# Minibinder mutations against a Pseudomonadota thiol:disulfide interchange protein

The target was a thiol:disulfide interchange protein from Pseudomonadota.

Target sequence: MARVSRIIACCLGILGLATLAHAQEVRGARPNIEYRLIEQQPVATGDKIEVIDFFWYGCPYCYELQPALEDWISRKPADVALRRIPAILRDGWAPHVRVYYTLEALGEIERLHQRAYHSYHVEELHMSKPDVMAQWAVRHGIDRQKWLDAYSSSEVAQKVQQAKELTQAYNVQGTPSLVVDGRYLTSSSMAGSVRGVIPILDDLVTIARQQRARK

Starting binder sequence: GLRLRFEFEETSEEGVLAGLRETIAALEAELERVKASGTPSAPENIDLLEAKLRRVRHDLRPYELYFALARRIGEEDEDPTYHFVYDVTLPD

This is the structural model for those sequences.
């Protein structure tokens, strides 16, 4: 009887624990503490709630966030779309941003985004040197000339300049920063932890969904 | 209420780390004063100060990591200027 009652209570407790866990995630975000409002930016994802990851490859906490963020991406709701915007808060970040947009131009982001992070933080790749990055591209199966052409293209240069403007327009003050629906900004700094960003992100998606329903 | 604002601009690794550590020390000192105060608002003020302290301590670590890594790589920052603002309001 005690074991049967404990098993029944455990099953109800498991459901209750799952419910409590979801409630705690929703309850975590306080305005001007875990997130802030920014001036509304255009949403580029149509009917889907937009989540932008503002990052740069040299960012230690951006790198630390990647496993948790990739897990969140794999299980995100169907009405949510992720965008990535490399940030330039400092001119020295521009070479890292150029690498990202070179990968984008070559259709290599999904394959090599995490590799670029790892190469910087673990392999200590000098990402600001063009010849180093051309060698890196070849090591990862990219034709050297295709890399050089994209890396030096006016299209990539324009994207690098746009990244600086977007960083300012979204009022990004540090990385990683995540912006939901062009209005709700959080960061690992505002969360006070890297992993703590994930439940805040879920809260902000819920807020954005509710806000869209009112329109 | 009391508004605490820490704003600083630094042009070196040493200055950035010192500015962040000074902000931490000032927040720790204020936390001690609030803990000793015994006022009805002390528990809420403790929570707000502890949240801000976690944020500034959280921010210190990646600068330590990045500066050490950038030195090992040989990446130089052509514009070494860093600007920080930390703000907390303690209601009464």
């Amino acid at each position: 009887m005690a074991r049967v009652s404990r098993i029944i209570a455990c099953c109800l407790g498991i459901l209750g624990l799952a419910t409590l866990a979801h409630a705690q995630e929703v309850r975590g975000a306080r305005p001007n503490i875990e997130y802030r409002l920014i001036e509304q930016q255009p949403v580029a994802t149509g009917d889907k709630i937009e989540v932008i990851d503002f990052f740069w490859y040299g960012c230690p906490y951006c790198y630390e966030l990647q496993p948790a963020l990739e897990d969140w991406i794999s299980r995100k709701p169907a009405d949510v779309a992720l965008r990535r915007i490399p940030a330039i808060l400092r001119d020295g970040w521009a070479p890292h941003v150029r690498v990202y947009y070179t990968l984008e131009a070559l259709g290599e982001i999904e394959r090599l985004h995490q590799r670029a992070y790892h190469s910087y933080h673990v392999e200590e790749l000098h990402m600001s040197k063009p010849d180093v990055m051309a060698q890196w591209a070849v090591r990862h199966g990219i034709d050297r000339q295709k890399w050089l052409d994209a890396y030096s293209s006016s299209e990539v240069a324009q994207k690098v300049q746009q990244a600086k403007e977007l960083t300012q327009a979204y009022n990004v003050q540090g990385t990683p920063s995540l912006v939901v629906d062009g209005r709700y900004l959080t960061s690992s700094s505002m969360a006070g932890s890297v992993r703590g960003v994930i439940p805040i992100l879920d809260d902000l998606v819920t807020i954005a969904r509710q806000q869209r329903a009112r329109k | 209420g009391l508004r605490l604002r820490f704003e600083f601009e630094e042009t070196s690794e040493e200055g950035v780390l010192a500015g962040l550590r000074e902000t931490i020390a000032a927040l720790e000192a204020e936390l001690e004063r609030v803990k000793a105060s015994g006022t009805p608002s002390a528990p809420e003020n403790i929570d707000l100060l502890e949240a801000k302290l976690r944020r500034v301590r959280h921010d210190l670590r990646p600068y330590e990591l990045y500066f050490a890594l950038a030195r090992r790589i040989g990446e130089e920052d052509e514009d070494p200027t860093y600007h920080f603002v930390y703000d907390v309001t303690l209601p009464d």

All structures and binding changes described here were computed rather than measured.

## 1. P80E

Binder loop residue P80 only grazed target R90. Mutating it to glutamate was computed to be unfavorable, so the starting design remained the baseline. E80 lay against R90, but binder D77 and D79 lost their bonds to that arginine, as did binder G74 to target H126. Proline may have held the loop in shape for these interactions.

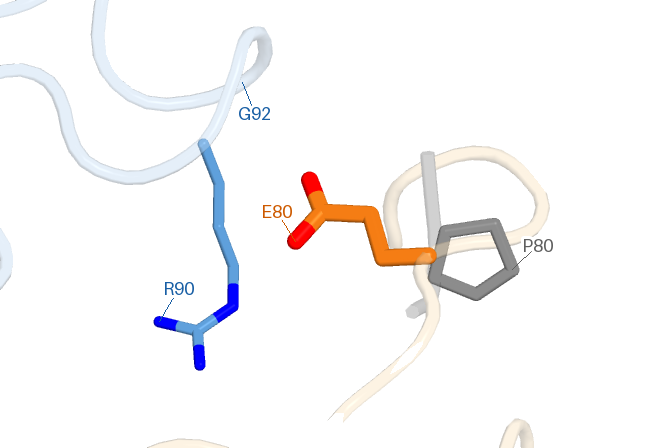
P80E beside target R90 and G92, with the old side chain gray, the new one orange and target residues blue. These views use one predicted model apiece and draw its polar contacts as dashes; a bond that most other predictions lack is treated as absent in the text.

## 2. R61F

R61, in the binder's second helix, made marginal contact with target Y61. With phenylalanine, the modelled interaction got weaker. The new ring did pack against the tyrosine, so the contacts did not explain the result.

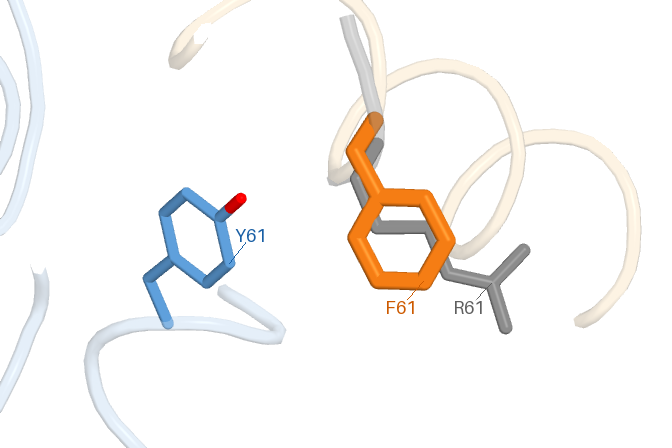
R61F beside target Y61.

## 3. R55E

On the same helix, binder R55 touched target S189 and hydrogen-bonded to it. Reversing the charge strengthened the modelled interaction, and R55E entered the baseline. E55 still touched S189, without the hydrogen bond, and the binder shifted to bring its A51 against target I33. The new seating or the change in charge may have outweighed the lost bond.

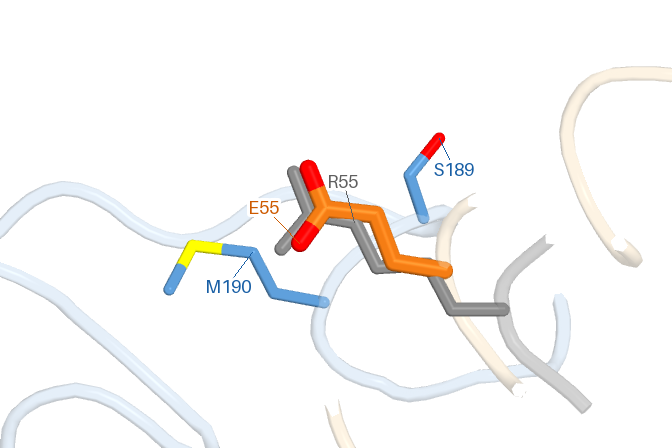
R55E beside target S189 and M190.

## 4. H58T/Y66W/E75W

Binder H58 lay against target Y61, S188, S189, G192 and S193, and binder Y66 against target W56 and P60. Binder loop residue E75 hydrogen-bonded to target H96, Y120 and S128. The triple mutation was computed to be strongly unfavorable, and no reliable binding arrangement emerged. The tryptophans may have been too bulky, but no single mutation could be blamed.

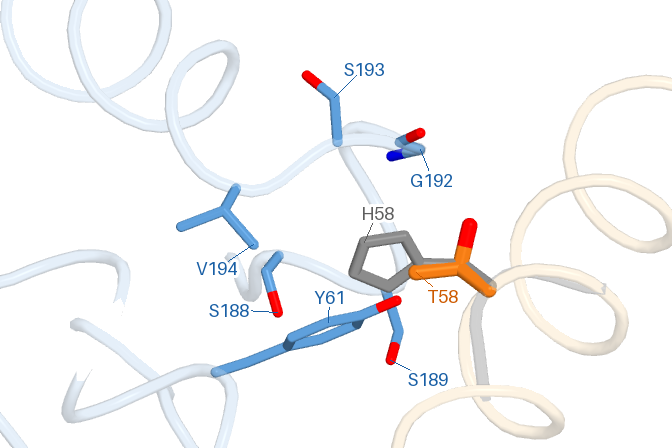
H58T, overlaid on the baseline pose, near target Y61, S188, S189 and G192.

## 5. E55F

Binder E55 rested against target S189. Phenylalanine here weakened the modelled interaction. F55 also reached target M190, but the binder moved and its A51 left target I33. Since glutamate outperformed both arginine and phenylalanine, a smaller or negatively charged side chain probably suited this position.

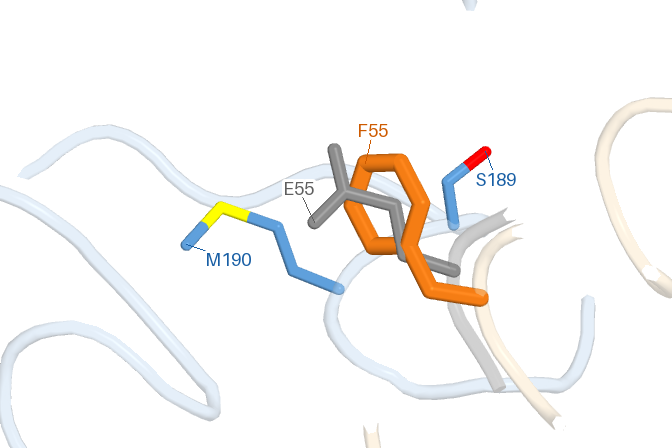
E55F beside target S189 and M190.

## 6. D47K/D59G/L69M

Along the binder's second helix, D47 skimmed target R30 and I33, D59 hydrogen-bonded to target S189, and L69 packed against target Y120, H121 and E124. Together, the mutations were computed to be unfavorable. M69 kept the leucine's partners, K47 made no consistent contact, and G59 lost the hydrogen bond. Glycine may also have loosened the helix, although its effect was not isolated.

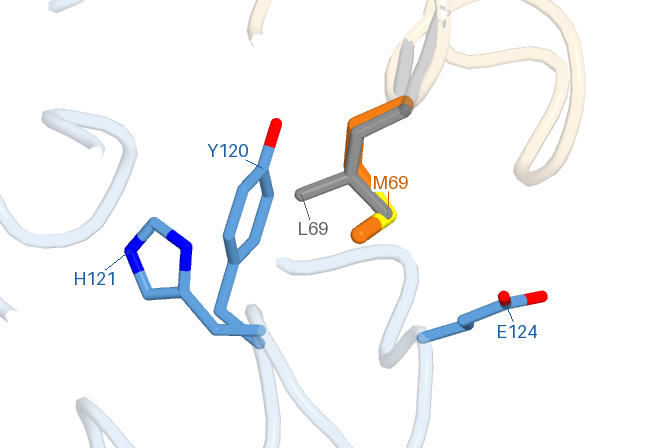
L69M beside target Y120, H121 and E124.

## 7. R61I

In the R55E baseline, binder R61 packed against target Y61. The modelled interaction got weaker with isoleucine. I61 kept that contact, but the pose changed and binder D79 came near the similarly charged target D91. As phenylalanine had also fared worse, arginine's charge or flexibility may have mattered more than hydrophobicity.

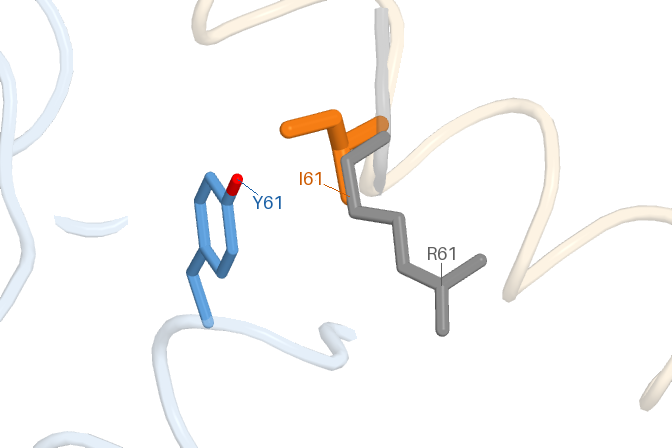
R61I beside target Y61.

## 8. L69R

Binder L69 sat against target Y120, H121 and E124. Arginine in its place was computed to be unfavorable. R69 hydrogen-bonded to target Y120 and the L125 backbone, but it left H121, and binder Y66 came away from target W56 and P60. The new polar bonds apparently did not repay the lost packing.

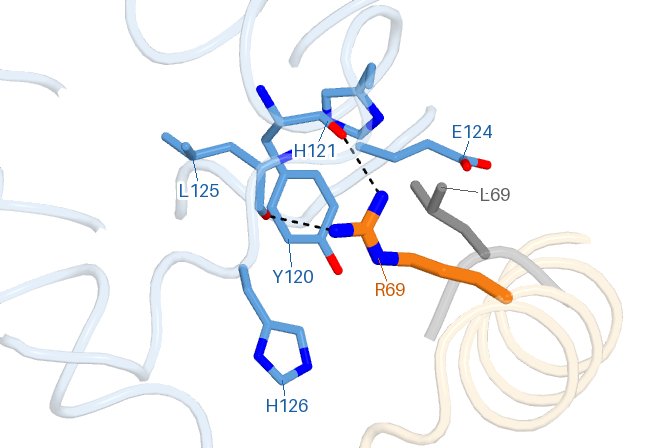
L69R among target Y120, H121, E124 and L125.

## 9. Y66M

Binder Y66 leaned on target W56 and P60. Methionine left the modelled interaction essentially unchanged, and the baseline kept tyrosine. M66 reached the same partners despite a shift in pose, suggesting that this site needed nonpolar surface more than an aromatic ring.

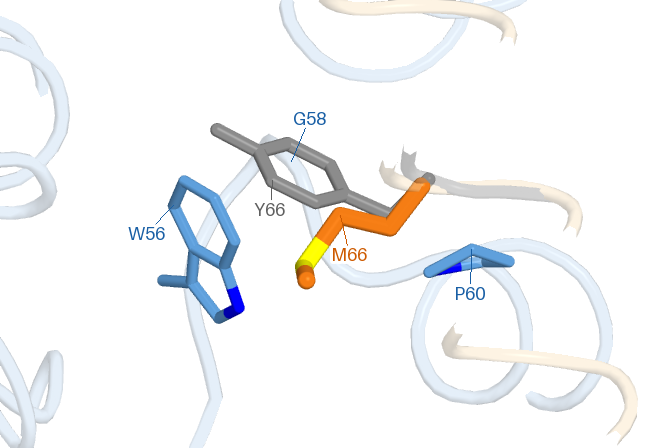
Y66M near target W56 and P60, with the old binder overlaid on the new pose.

## 10. Y82E

Y82, on the binder's second strand, lay against target R90. The mutation to glutamate was computed to be unfavorable. E82 formed a salt bridge with R90, but the binder shifted and lost packing contacts with target I33, P60 and E124. Those losses probably outweighed the charge pair, which has to compete with water.

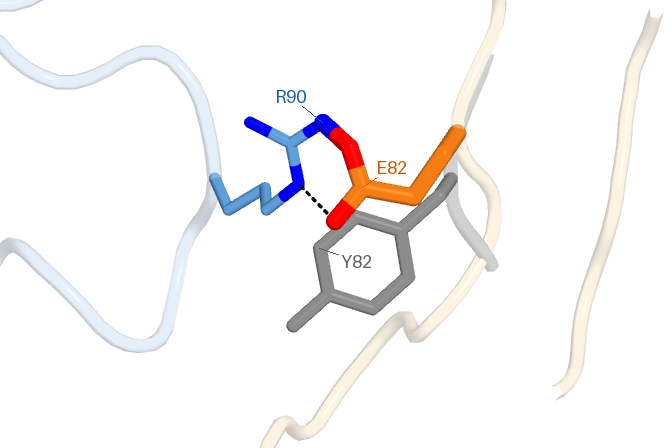
Y82E beside target R90.

## 11. H58V/P62M/E75N

Binder H58 hydrogen-bonded to target S188 and, like binder P62, touched target Y61. Binder E75 hydrogen-bonded to target H96, Y120 and S128. The modelled interaction got stronger, and all three mutations joined R55E in the baseline.

V58 gave up the S188 bonds but still packed against target Y61, S189 and G192. M62 covered target P60 as well as Y61, and N75 kept the glutamate's hydrogen-bond partners without its charge. In the shifted pose, binder D47 formed a salt bridge with target R30. Replacing a helical proline with a longer nonpolar residue may have helped both helix and packing, but the gain belonged to the combination.

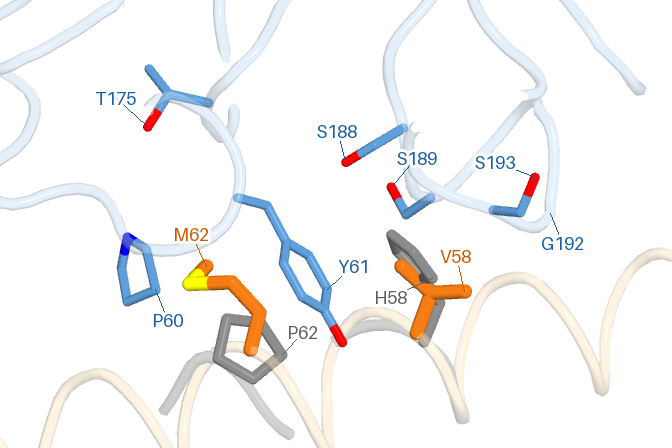
H58V and P62M near target P60, Y61, S189 and G192.

## 12. V58L/M62Y/D77L

Binder V58 and M62 shared target Y61, with M62 also on target P60, while binder loop residue D77 brushed target R90 and G92. This combination made the modelled interaction far weaker, and the binder could not be placed with confidence. Enlarging neighboring helix residues may have crowded Y61, though D77L could also have contributed.

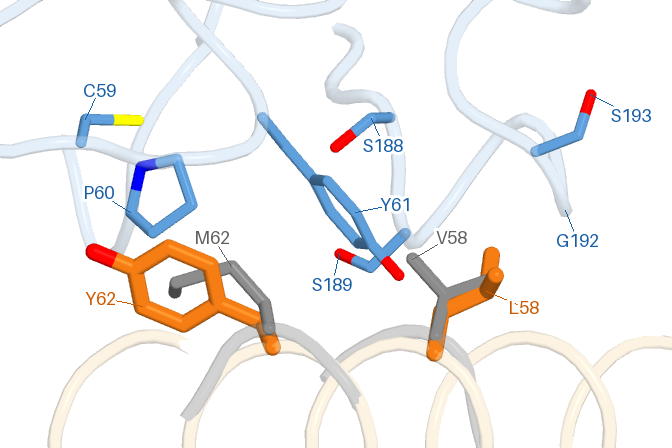
M62Y and V58L, overlaid on the baseline pose, near target P60, Y61 and S189.

## 13. M62V

Binder M62 spanned target P60 and Y61. Shortening it to valine was computed to be unfavorable. V62 reached only Y61, as proline had in the previous baseline. This suggested that methionine's reach to P60 mattered, although valine is also less suited to helices.

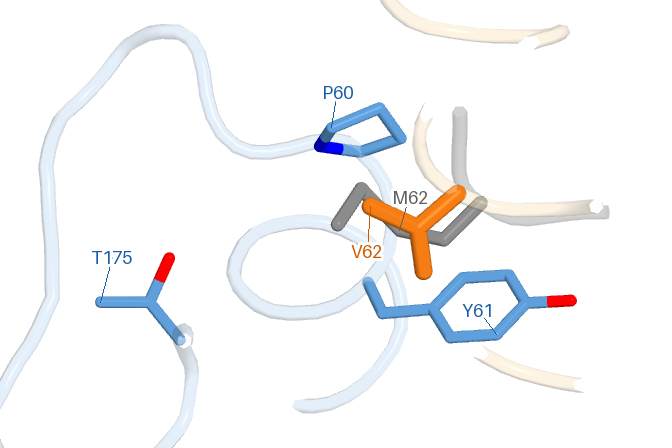
M62V beside target P60, Y61 and T175.

## 14. D47K/A51V/V58L

Binder D47 paired with target R30, binder A51 grazed target I33, and binder V58 contacted target Y61, S189 and G192. With these mutations, the modelled interaction weakened. K47 lost the salt bridge, V51 stayed marginal, and L58 traded S189 for target S188 and S193. Charge reversal near R30 and extra bulk at position 58 were both plausible causes, but neither was tested alone.

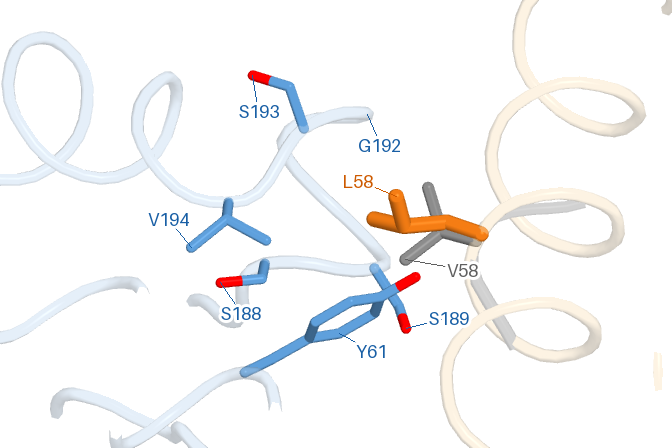
V58L near target Y61, S188, S189 and S193, with the old binder overlaid on the new pose.

## 15. R72F

R72, late in the binder's second helix, formed a salt bridge with target E124. Phenylalanine was computed to be strongly unfavorable. F72 still touched E124 but could not pair with its charge, and binder G74 and N75 lost hydrogen bonds to target H126 and H96, respectively. The salt bridge probably anchored the helix end and the adjoining loop.

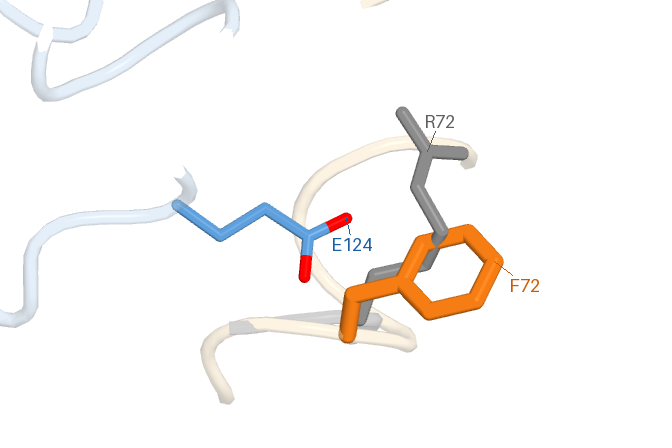
R72F beside target E124.

## Final design and target preferences

The best was design 11, carrying R55E/H58V/P62M/E75N. Its modelled interaction was far stronger than that of the starting binder.

Final binder sequence: GLRLRFEFEETSEEGVLAGLRETIAALEAELERVKASGTPSAPENIDLLEAKLREVRVDLRMYELYFALARRIGNEDEDPTYHFVYDVTLPD

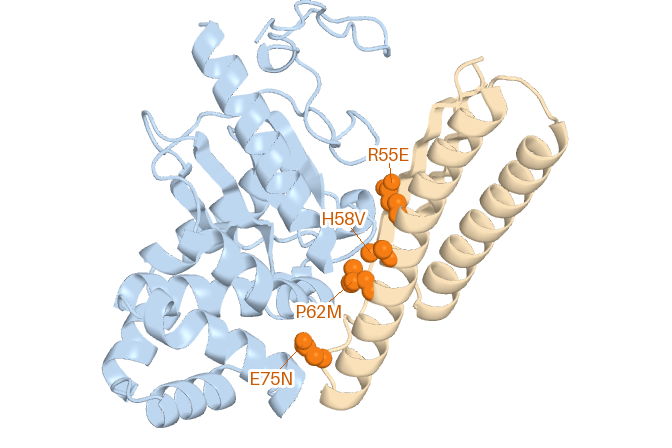
The final complex, with the target pale blue, the binder pale orange and the mutated side chains as orange spheres.

The predictions favored a binder whose second helix laid nonpolar side chains across target W56, P60 and Y61. This meant a long, flexible methionine at binder position 62, a leucine at 65, and tyrosine or methionine at 66. A compact valine at 58 was supported only in combination. Further along, binder L69 and I73 packed around target Y120, and binder Y82 lay against target R90.

Among polar residues, the predictions most clearly favored binder R72 opposite target E124. They also preferred glutamate at binder position 55 and arginine at 61. The best design retained an acid at 47 facing target R30, and a hydrogen-bonding side chain at 75 facing target H96, Y120 and S128.

The predictions disfavored removing the binder's R72 charge, replacing its loop proline P80, or adding several bulky residues at once. New hydrogen bonds or salt bridges at binder positions 69 and 82 brought no computed gain when they came at the expense of existing packing.